# Predicted determinants of nanobody binding to a Fido domain-containing protein

## The site and the starting binder

The most distinctive residue of this site is an arginine on a target helix, set directly beside a phenylalanine, so that a positive charge borders a greasy surface. The target is a Fido domain-containing protein, and the binder is a nanobody. All structures, contacts and outcomes described here were computed; none was measured in an experiment.

Target sequence: MPFIFLTRPLIEQLHKMQIKRFGGSYGLRDEGSLESALARPINKARYGSDDIIELAAAYLFGLVKNHAFIDGNKRIAIVATAVFLMDNGHRIQTTDANLYSFVVAVAAGEIDEEGATHFLRDVCVPCSD

Starting nanobody sequence: QVQLVESGGGLVQAGGSLRLSCAASESISRFLLMGWFRQAPGPEREFVATIIIDDSPTYYRNSVKGRFTISRDNAKNTVYLQMNNMKPEDTAVYYCAALRLRRSPDRFVSYYWGQGTQVTVSS

Modelled complex:
């Protein structure tokens, strides 16, 4: 498992920065929902996944759907996914509008985790590119 | 248009030290994070270190933890990577990177990269 995973302190700090900058209420609605969302990619890798895109989709989907924070769940999902990918040599390359529409669709239940994996595979590129 | 310019690369013997600098063309307080990445011969750029600009938590690749330190100087709009006890496997082109939150409701992040600086560690 050569992947660099996100930690809970990192995610909470990134969330605090987003609330400070863009507004909303600080804090977690459900601590267990956050821990579950952060554990899922680690568990996928433990049980054999070596696909960085699948792991990234698990982060995004879990953070959007588990709704662990009081506010800013869509934003933290995107930011955390972007950081995870960058730390593992990839970046998201798409328009802001396309990315926003995708995350809204995930939040609305219109895209499942497999669909999120397909989306990210289409829009993620190696950082060297 | 944000520009990142790395400096401080060069040749160093194993066990030696170098300090890399990354000067930003605007205030670094506008970024979410800045970091260092490196690319040896091969297709992939690997993570080295990041600093979260607010409150300054730092994050390191395991193989450099304890040897490398990332820091910042807001007055100079510069992020540093202090590299100590260097090893031949640290040889790479080192890139500075930054992640910026966008203010628009439908904009989330922008990526910025420097041109890179070569670091060579001889045994």
């Amino acid at each position: 498992m050569p992947f660099i995973f996100l930690t809970r302190p990192l995610i909470e700090q990134l969330h605090k920065m987003q609330i400070k900058r863009f507004g909303g209420s600080y804090g977690l609605r459900d601590e267990g929902s956050l821990e579950s969302a952060l554990a899922r990619p680690i568990n996928k890798a433990r049980y054999g996944s070596d696909d960085i895109i699948e792991l990234a989709a698990a982060y995004l989907f879990g953070l959007v759907k588990n709704h662990a924070f009081i506010d800013g769940n869509k934003r933290i999902a995107i930011v955390a996914t972007a950081v995870f990918l960058m730390d593992n040599g990839h970046r998201i390359q798409t328009t802001d509008a396309n990315l926003y529409s995708f995350v809204v669709a995930v939040a609305a239940g219109e895209i499942d985790e497999e669909g999120a994996t397909h989306f990210l595979r289409d829009v993620c590129v190696p950082c060297s590119d | 248009q944000v520009q990142l310019v790395e400096s401080g690369g060069g040749l160093v013997q194993a066990g030696g030290s170098l300090r890399l600098s990354c000067a930003a063309s605007e205030s670094i307080s506008r970024f979410l994070l800045m970091g260092w990445f490196r690319q040896a011969p091969g297709p992939e750029r690997e993570f080295v270190a990041t600093i979260i600009i607010d409150d300054s938590p730092t994050y390191y690749r395991n193989s450099v933890k304890g040897r490398f330190t990332i820091s910042r100087d807001n007055a100079k709009n510069t992020v540093y990577l202090q590299m100590n006890n260097m090893k031949p496997e640290d040889t790479a082109v080192y890139y500075c990177a930054a992640l910026r939150l966008r203010r628009s409701p439908d904009r989330f992040v922008s990526y910025y990269w420097g041109q890179g600086t070569q670091v060579t560690v001889s045994s």

Residues are numbered sequentially along each chain, not by an antibody scheme. The arginine is target R21 and its neighbor is F22. In the starting model, binder R30 and L101 made backbone hydrogen bonds to R21, while binder R100 and R103 brought like charge close to it. Binder CDR2 lay over target L10, Q13, M17 and K20. CDR3 ran along F22, R75, I78 and Y100 towards M86 and R91. Each variant below was built on the parent sequence, meaning the best design up to that point.

## CDR2 floor and the flanks of CDR3

The first variant combined I52V in CDR2 with Y111L in CDR3. Binder I52 had rested on target L10 and M17, and Y111 on M86 and R91. On the target, the pair was a probable wash, and the parent sequence was retained. V52 shifted to Q13, while L111 kept M86 but lost R91. New contacts, including binder L32 against V79, may have offset these losses.

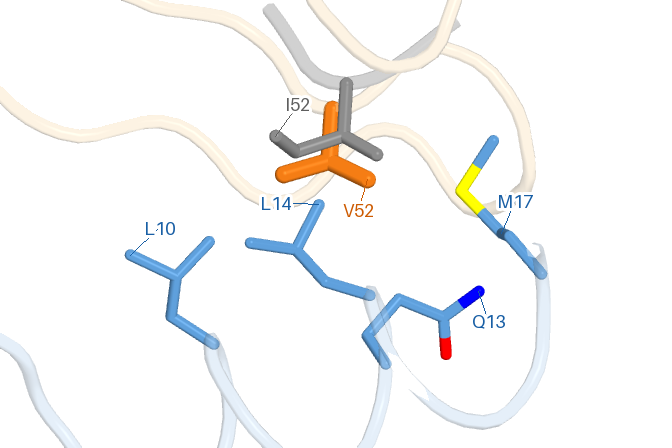
Close-up of I52V, with the old side chain in gray, the new one in orange and target residues L10, Q13, L14 and M17 in blue. The close-ups each come from a single predicted structure, whose polar contacts are dashed; only those that persist from model to model count as bonds in the text.

The next variant carried R107D and Y111K, both in CDR3. R107 had only grazed target D96, and Y111 lay against M86 and R91. The predicted affinity of this variant, set against the parent sequence, came out far behind, and neither substitution was kept. The model placed neither new side chain reliably. One plausible reason is charge: D107 would sit near acidic D96, and K111 near basic R91.

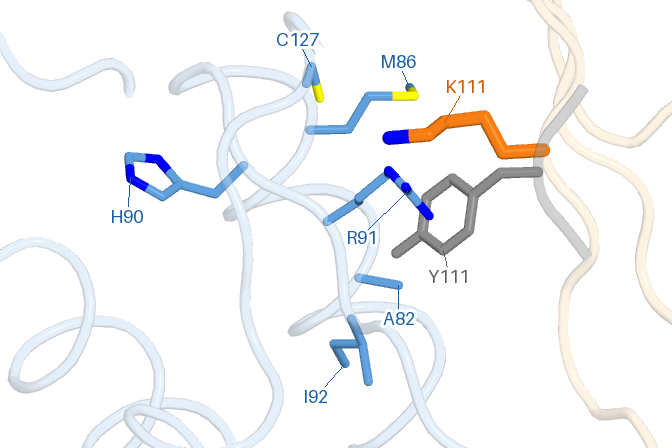
Close-up of Y111K with target residues A82, M86, H90, R91, I92 and C127.

R103K and V109T were then made together. R103 had touched target F22 with its charge close to R21, and V109 had brushed V79 and A82. With these substitutions, the target was predicted to find the binder a looser partner, and the parent sequence stayed. K103 still met F22, but T109 kept only a slight contact with V79. The more polar threonine probably suited this hydrophobic patch less well, although the two effects cannot be separated.

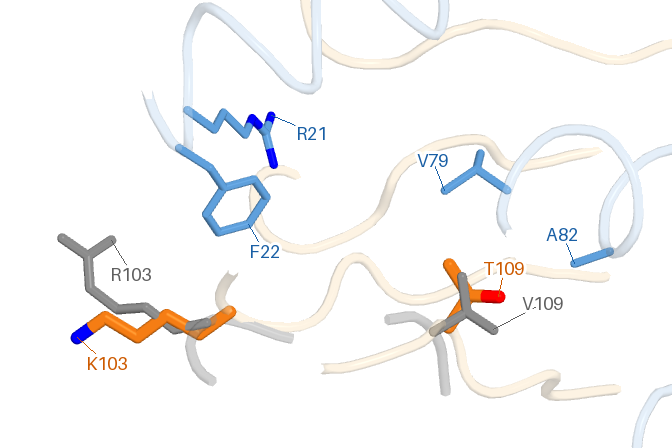
Close-up of R103K and V109T with target residues R21, F22, V79 and A82.

I52L was paired with R102N. I52 again started on target L10 and M17, while R102 lightly touched F22. In this variant, recognition of the target was predicted to be improved, and both substitutions were carried forward. L52 reached L10, Q13 and L14, whereas N102 had no steady contact. Leucine's shape may suit this part of the helix, but removing a positive charge from CDR3 could also have contributed.

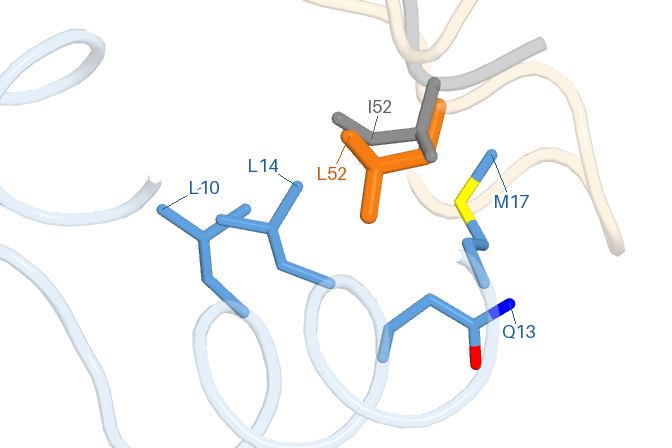
Close-up of I52L with target residues L10, Q13, L14 and M17.

## The tip of CDR3

P105R was tested alone. P105 had made only a slight contact with target D96. On the target, this was a probable wash, and proline was kept. R105 found no steady contact, not even with the nearby acid. Elsewhere, binder D54 gained a salt bridge with K20, while F37 lost its contact with D87. The position appears to lie at the edge of the interface.

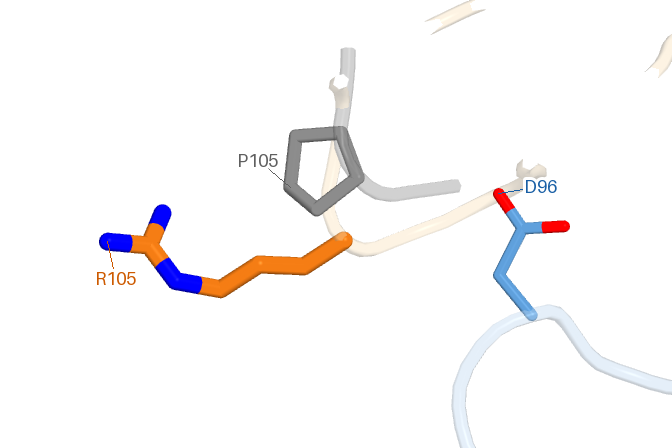
Close-up of P105R with target residue D96.

L101K and R103W came next. L101 had been lodged against target F22 and V79, and R103 against F22. The computed affinity of this variant fell far behind that of the parent sequence, which was retained. Neither new side chain had a reliable placement. A lysine in place of a leucine on a hydrophobic surface is a likely liability, though the tryptophan may have contributed.

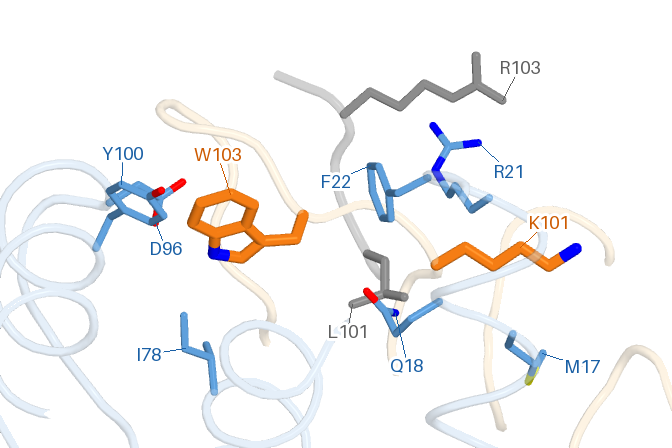
Close-up of L101K and R103W with target residues M17, Q18, R21, F22, I78, D96 and Y100.

I53Y in CDR2 was combined with R107I in CDR3. I53 had only skimmed target M17, and R107 had made a backbone hydrogen bond to D96. With both in place, the target was predicted to find the binder a tighter partner, so they joined the parent sequence. Y53 lightly touched M17 and R21. I107 had no steady contact, and F108 lost a backbone hydrogen bond to D96. The contacts do not explain the gain.

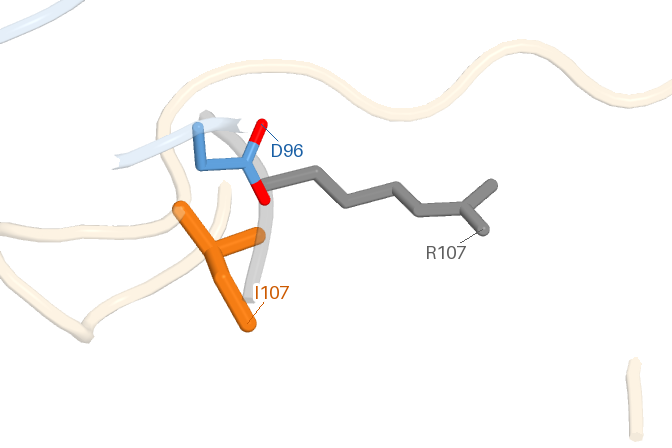
Close-up of R107I with target residue D96.

## Acidic CDR2 and the rim of CDR3

The next variant carried D54N in CDR2 and L101Q, N102S and P105M in CDR3. D54 had formed a salt bridge with target R21, a backbone hydrogen bond to Q13 and a contact with M17. L101 lay on Q18, F22 and V79, while N102 and P105 only touched F22 and Y100 respectively. Recognition of the target was predicted to be far poorer than in the parent sequence, which stayed. N54 had no steady contact, and Q101 gained a hydrogen bond to Q18 but lost V79. M105 did settle on Y100. Loss of the negative charge opposite R21 is a likely contributor, but four substitutions share the result.

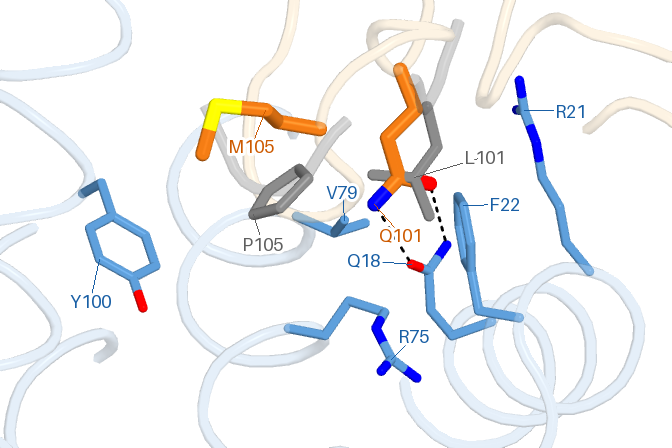
Close-up of L101Q and P105M with target residues Q18, R21, F22, R75, V79 and Y100.

S56G and P57S in CDR2 were joined by P105G and V109L in CDR3. S56 had no steady contact, P57 lay on target Q13, P105 touched Y100 slightly, and V109 sat against V79 and A82. On the target, this was a probable improvement, and all four were carried forward. L109 covered I78 and A82, S57 kept a faint contact with Q13, and positions 56 and 105 had none. The larger hydrophobic side chain at 109 may have helped, but no variant isolates it.

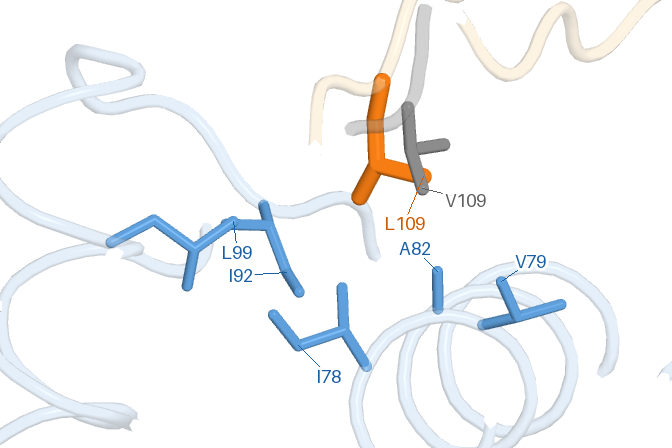
Close-up of V109L with target residues I78, V79, A82, I92 and L99.

A further variant held S57I, Y59F, L101F and F108K. S57 had only a faint contact with target Q13, Y59 rested on L10, L101 on F22 and V79, and F108 on D96. Its modelled affinity dropped far behind that of the parent sequence, and none of the four was kept. F101 spread over Q18, F22, R75 and V79, and K108 still met D96. Binder R103, however, now sat close to like-charged R75, and several contacts elsewhere were lost. The contacts do not show which substitution was responsible.

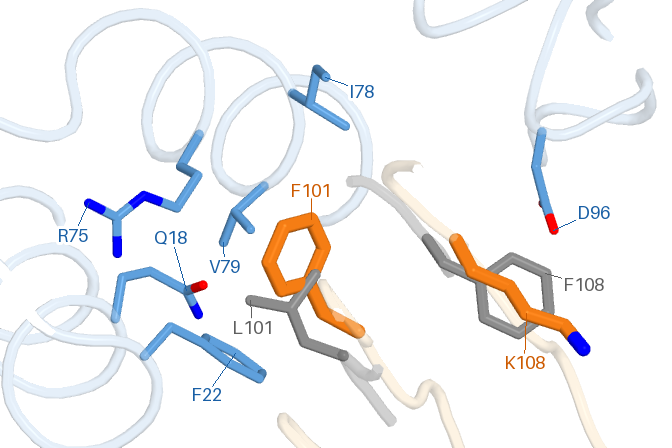
Close-up of L101F and F108K with target residues Q18, F22, R75, I78, V79 and D96.

## Aromatic residues at the edges

Y59I and F108P replaced two aromatic residues, which had lain on target L10 and D96 respectively. With these substitutions, the target was expected to find the binder a much looser partner, and the parent sequence was retained. I59 made only slight contacts with I4, L10 and D87, and P108 moved to F22. The salt bridge between binder D54 and R21 disappeared. Loss of aromatic bulk is a reasonable suspect, though the model cannot divide the blame.

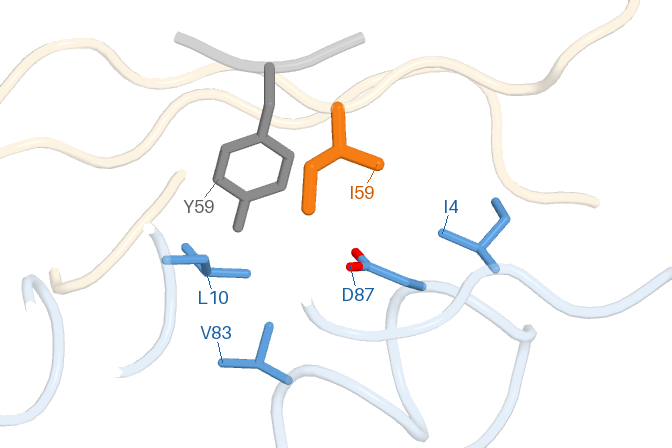
Close-up of Y59I with target residues I4, L10, V83 and D87.

N102I and Y111M were tested together. N102 had barely met target F22. Y111 lay on M86 and R91, with its side chain hydrogen-bonded to the backbone of I92. Recognition of the target was predicted to be far poorer, and neither substitution was kept. M111 still covered M86 and R91 but lacked the hydrogen bond, which methionine's side chain cannot replace. That loss probably mattered, although I102 also lost its contact.

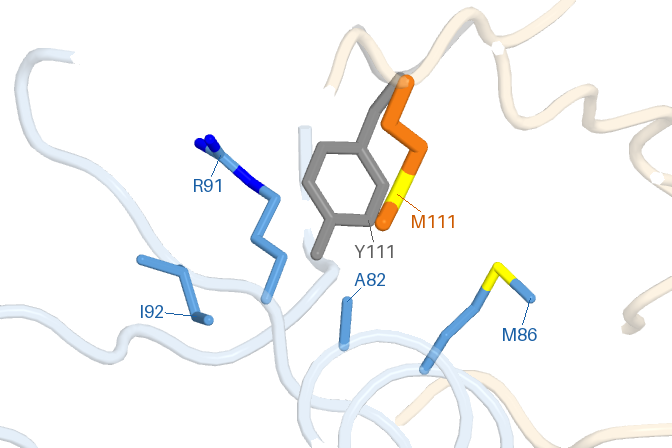
Close-up of Y111M with target residues A82, M86, R91 and I92.

N102M was made alone, starting from the same light contact with target F22. On the target, it was a probable improvement, and M102 entered the parent sequence. The methionine itself touched F22 no more firmly than asparagine had, but neighboring binder I107 now rested on that phenylalanine. A more hydrophobic side chain may suit this area, yet the contacts explain the gain only in part.

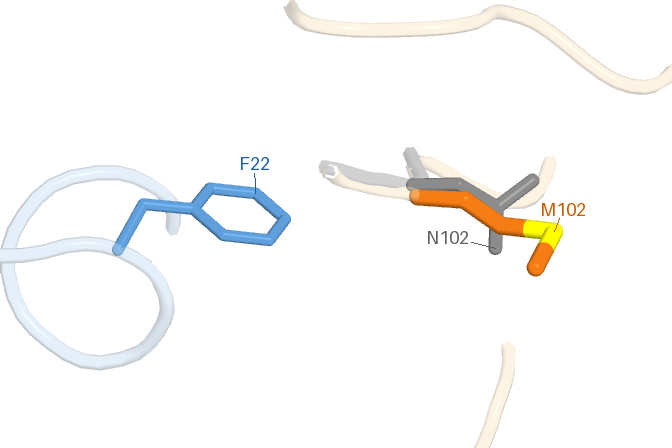
Close-up of N102M with target residue F22.

M102Y was combined with F108R. M102 had a slight contact with target F22, and F108 lay on D96. The predicted affinity of this variant came out behind the parent sequence, which stayed. Y102 kept the slight contact, and R108 formed a salt bridge with D96. At the same time, binder Y59 lost its hydrogen bond and contact with D87. The new charge pair apparently did not compensate for the other changes.

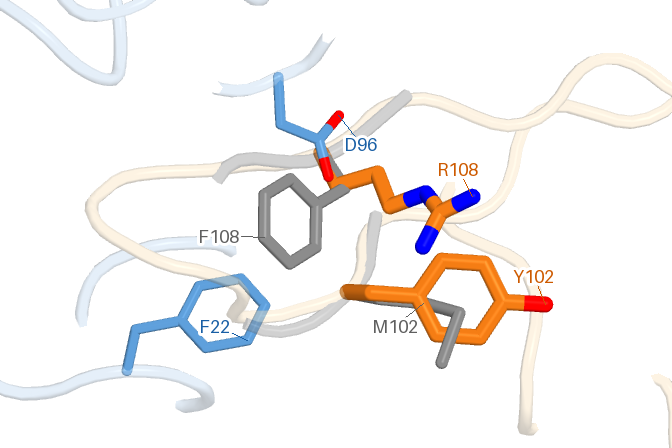
Close-up of M102Y and F108R with target residues F22 and D96.

## CDR2 edge, CDR1 and the core of CDR3

Y59R was paired with A97G. Y59 had rested on target L10 and D87, with a hydrogen bond to D87, and A97 had just touched M86. With both in place, the target was predicted to find the binder an essentially unchanged partner, and the parent sequence was kept. R59 held L10 and formed a salt bridge with D87, while G97 still touched M86. Replacing a hydrogen bond to the acid with a charge pair probably preserved much of the interaction.

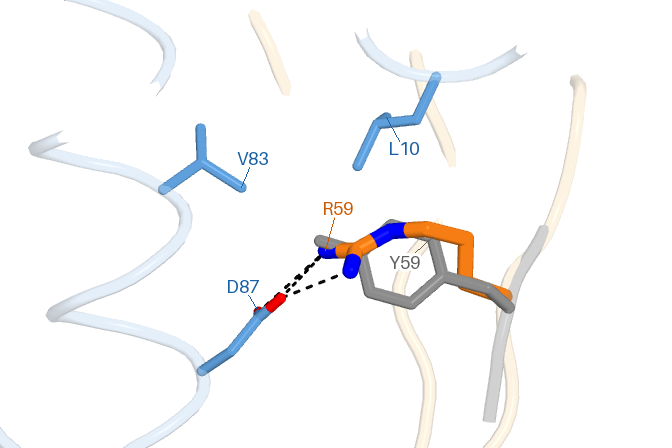
Close-up of Y59R with target residues L10, V83 and D87.

R30K and F31M altered CDR1. R30 had lightly touched target R21, and F31 had made a backbone hydrogen bond to it. Recognition of the target was predicted to be about equal to that of the parent sequence, which stayed. M31 retained its hydrogen bond, and K30 gained one, also through its backbone. Because backbone atoms make these bonds, the change of side chains may have mattered little.

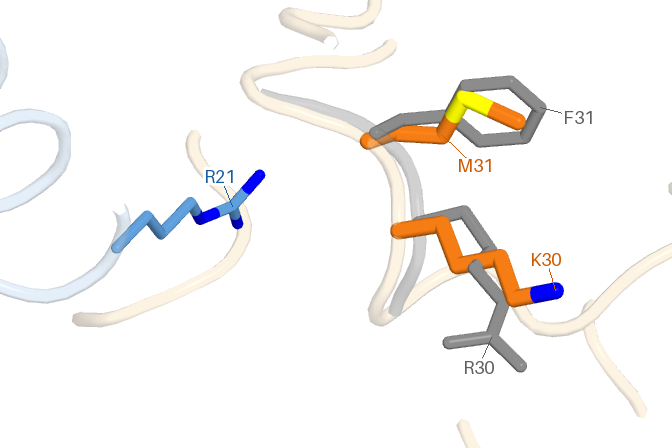
Close-up of R30K and F31M with target residue R21.

Another variant brought together Y59F, L99R, D106P and I107L. Y59 had met target L10 and D87, with a hydrogen bond to D87; L99 had rested on M86, D106 on Y100, and I107 on F22 and R75. On the target, this was a probable severe impairment, and nothing was carried forward. The binder adopted a different pose: R99 formed a salt bridge with D87, F59 moved to P9, P106 lost steady contact, and L107 only touched M86. Placing a charge where L99 had met M86 may have helped to displace the binder, but the group cannot be untangled.

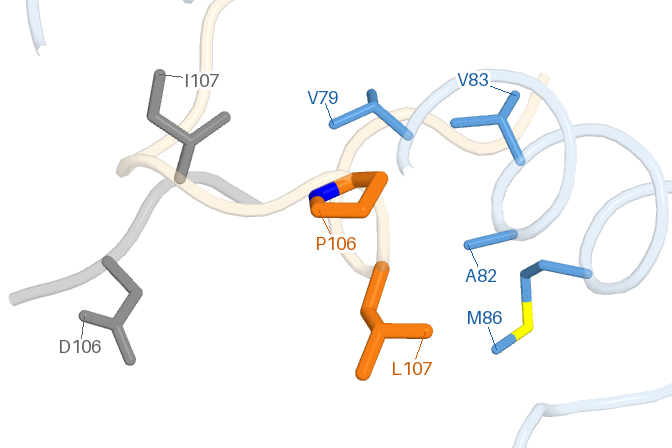
Close-up of D106P and I107L, with the old binder laid onto the new pose, and target residues V79, A82, V83 and M86.

F31H and L109K were made together. F31 had contributed its backbone hydrogen bond to target R21, and L109 had lain among I78, A82 and I92. The computed affinity of this variant came out far behind that of the parent sequence, which was retained. Neither new side chain was placed reliably. Lysine's charge is probably a poor match for the hydrophobic surroundings of position 109, though the histidine may also have played a part.

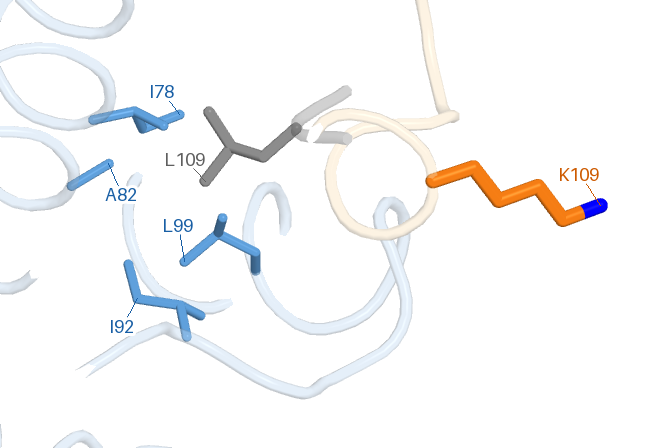
Close-up of L109K, with the variant laid onto the earlier design's pose, and target residues I78, A82, I92 and L99.

## The final design

The best design was therefore the parent sequence that gained N102M. Relative to the start, it carries I52L, I53Y, S56G, P57S, R102M, P105G, R107I and V109L. It was predicted to bind far better than the starting nanobody, with a confidently modelled interface.

Final nanobody sequence: QVQLVESGGGLVQAGGSLRLSCAASESISRFLLMGWFRQAPGPEREFVATILYDDGSTYYRNSVKGRFTISRDNAKNTVYLQMNNMKPEDTAVYYCAALRLMRSGDIFLSYYWGQGTQVTVSS

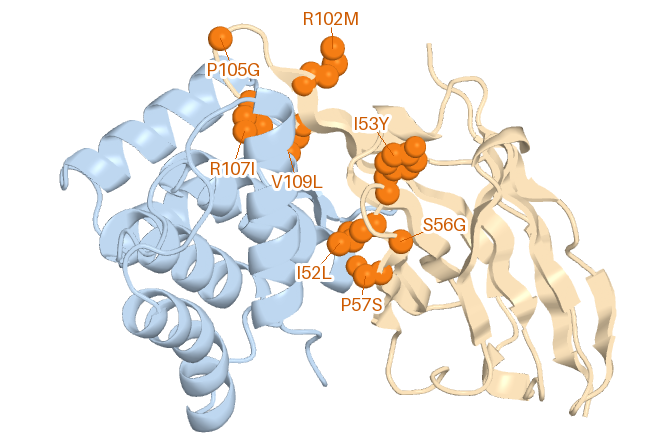
The whole final complex, with the target in pale blue, the binder in pale orange and the side chains that differ from the start as orange spheres.

## What this target wants from a binder

The predictions favor a hydrophobic CDR3 core. Leucine at 109 suits target I78, A82 and I92, whereas variants with threonine or lysine there fared worse. Leucine at 101 serves F22 and V79; lysine, glutamine and phenylalanine all appeared in losing combinations. Isoleucine at 107 and methionine at 102 belong to the best design, but only the step from asparagine to methionine was tested alone.

Around this core, the predictions favor specific polar and aromatic groups. Tyrosine at 111 can cover M86 and R91 while hydrogen-bonding to the backbone of I92. Phenylalanine at 108 is the safest choice beside D96, since lysine, proline and arginine all came with losses. At 59, tyrosine or arginine can engage D87. An acid at 54 can pair with K20 or R21, and its one replacement, by asparagine, came in a losing group. Leucine at 52 suits the helix bearing L10 and Q13.

The main things to avoid are charges placed against the hydrophobic surface and the loss of aromatic residues at 108 and 111. A new salt bridge is no guarantee of improvement, as the variants with R108 and R99 showed. Position 105 seems more permissive, as does the side chain at 30. Most substitutions were tested in groups, so these preferences remain predictions to be checked one residue at a time.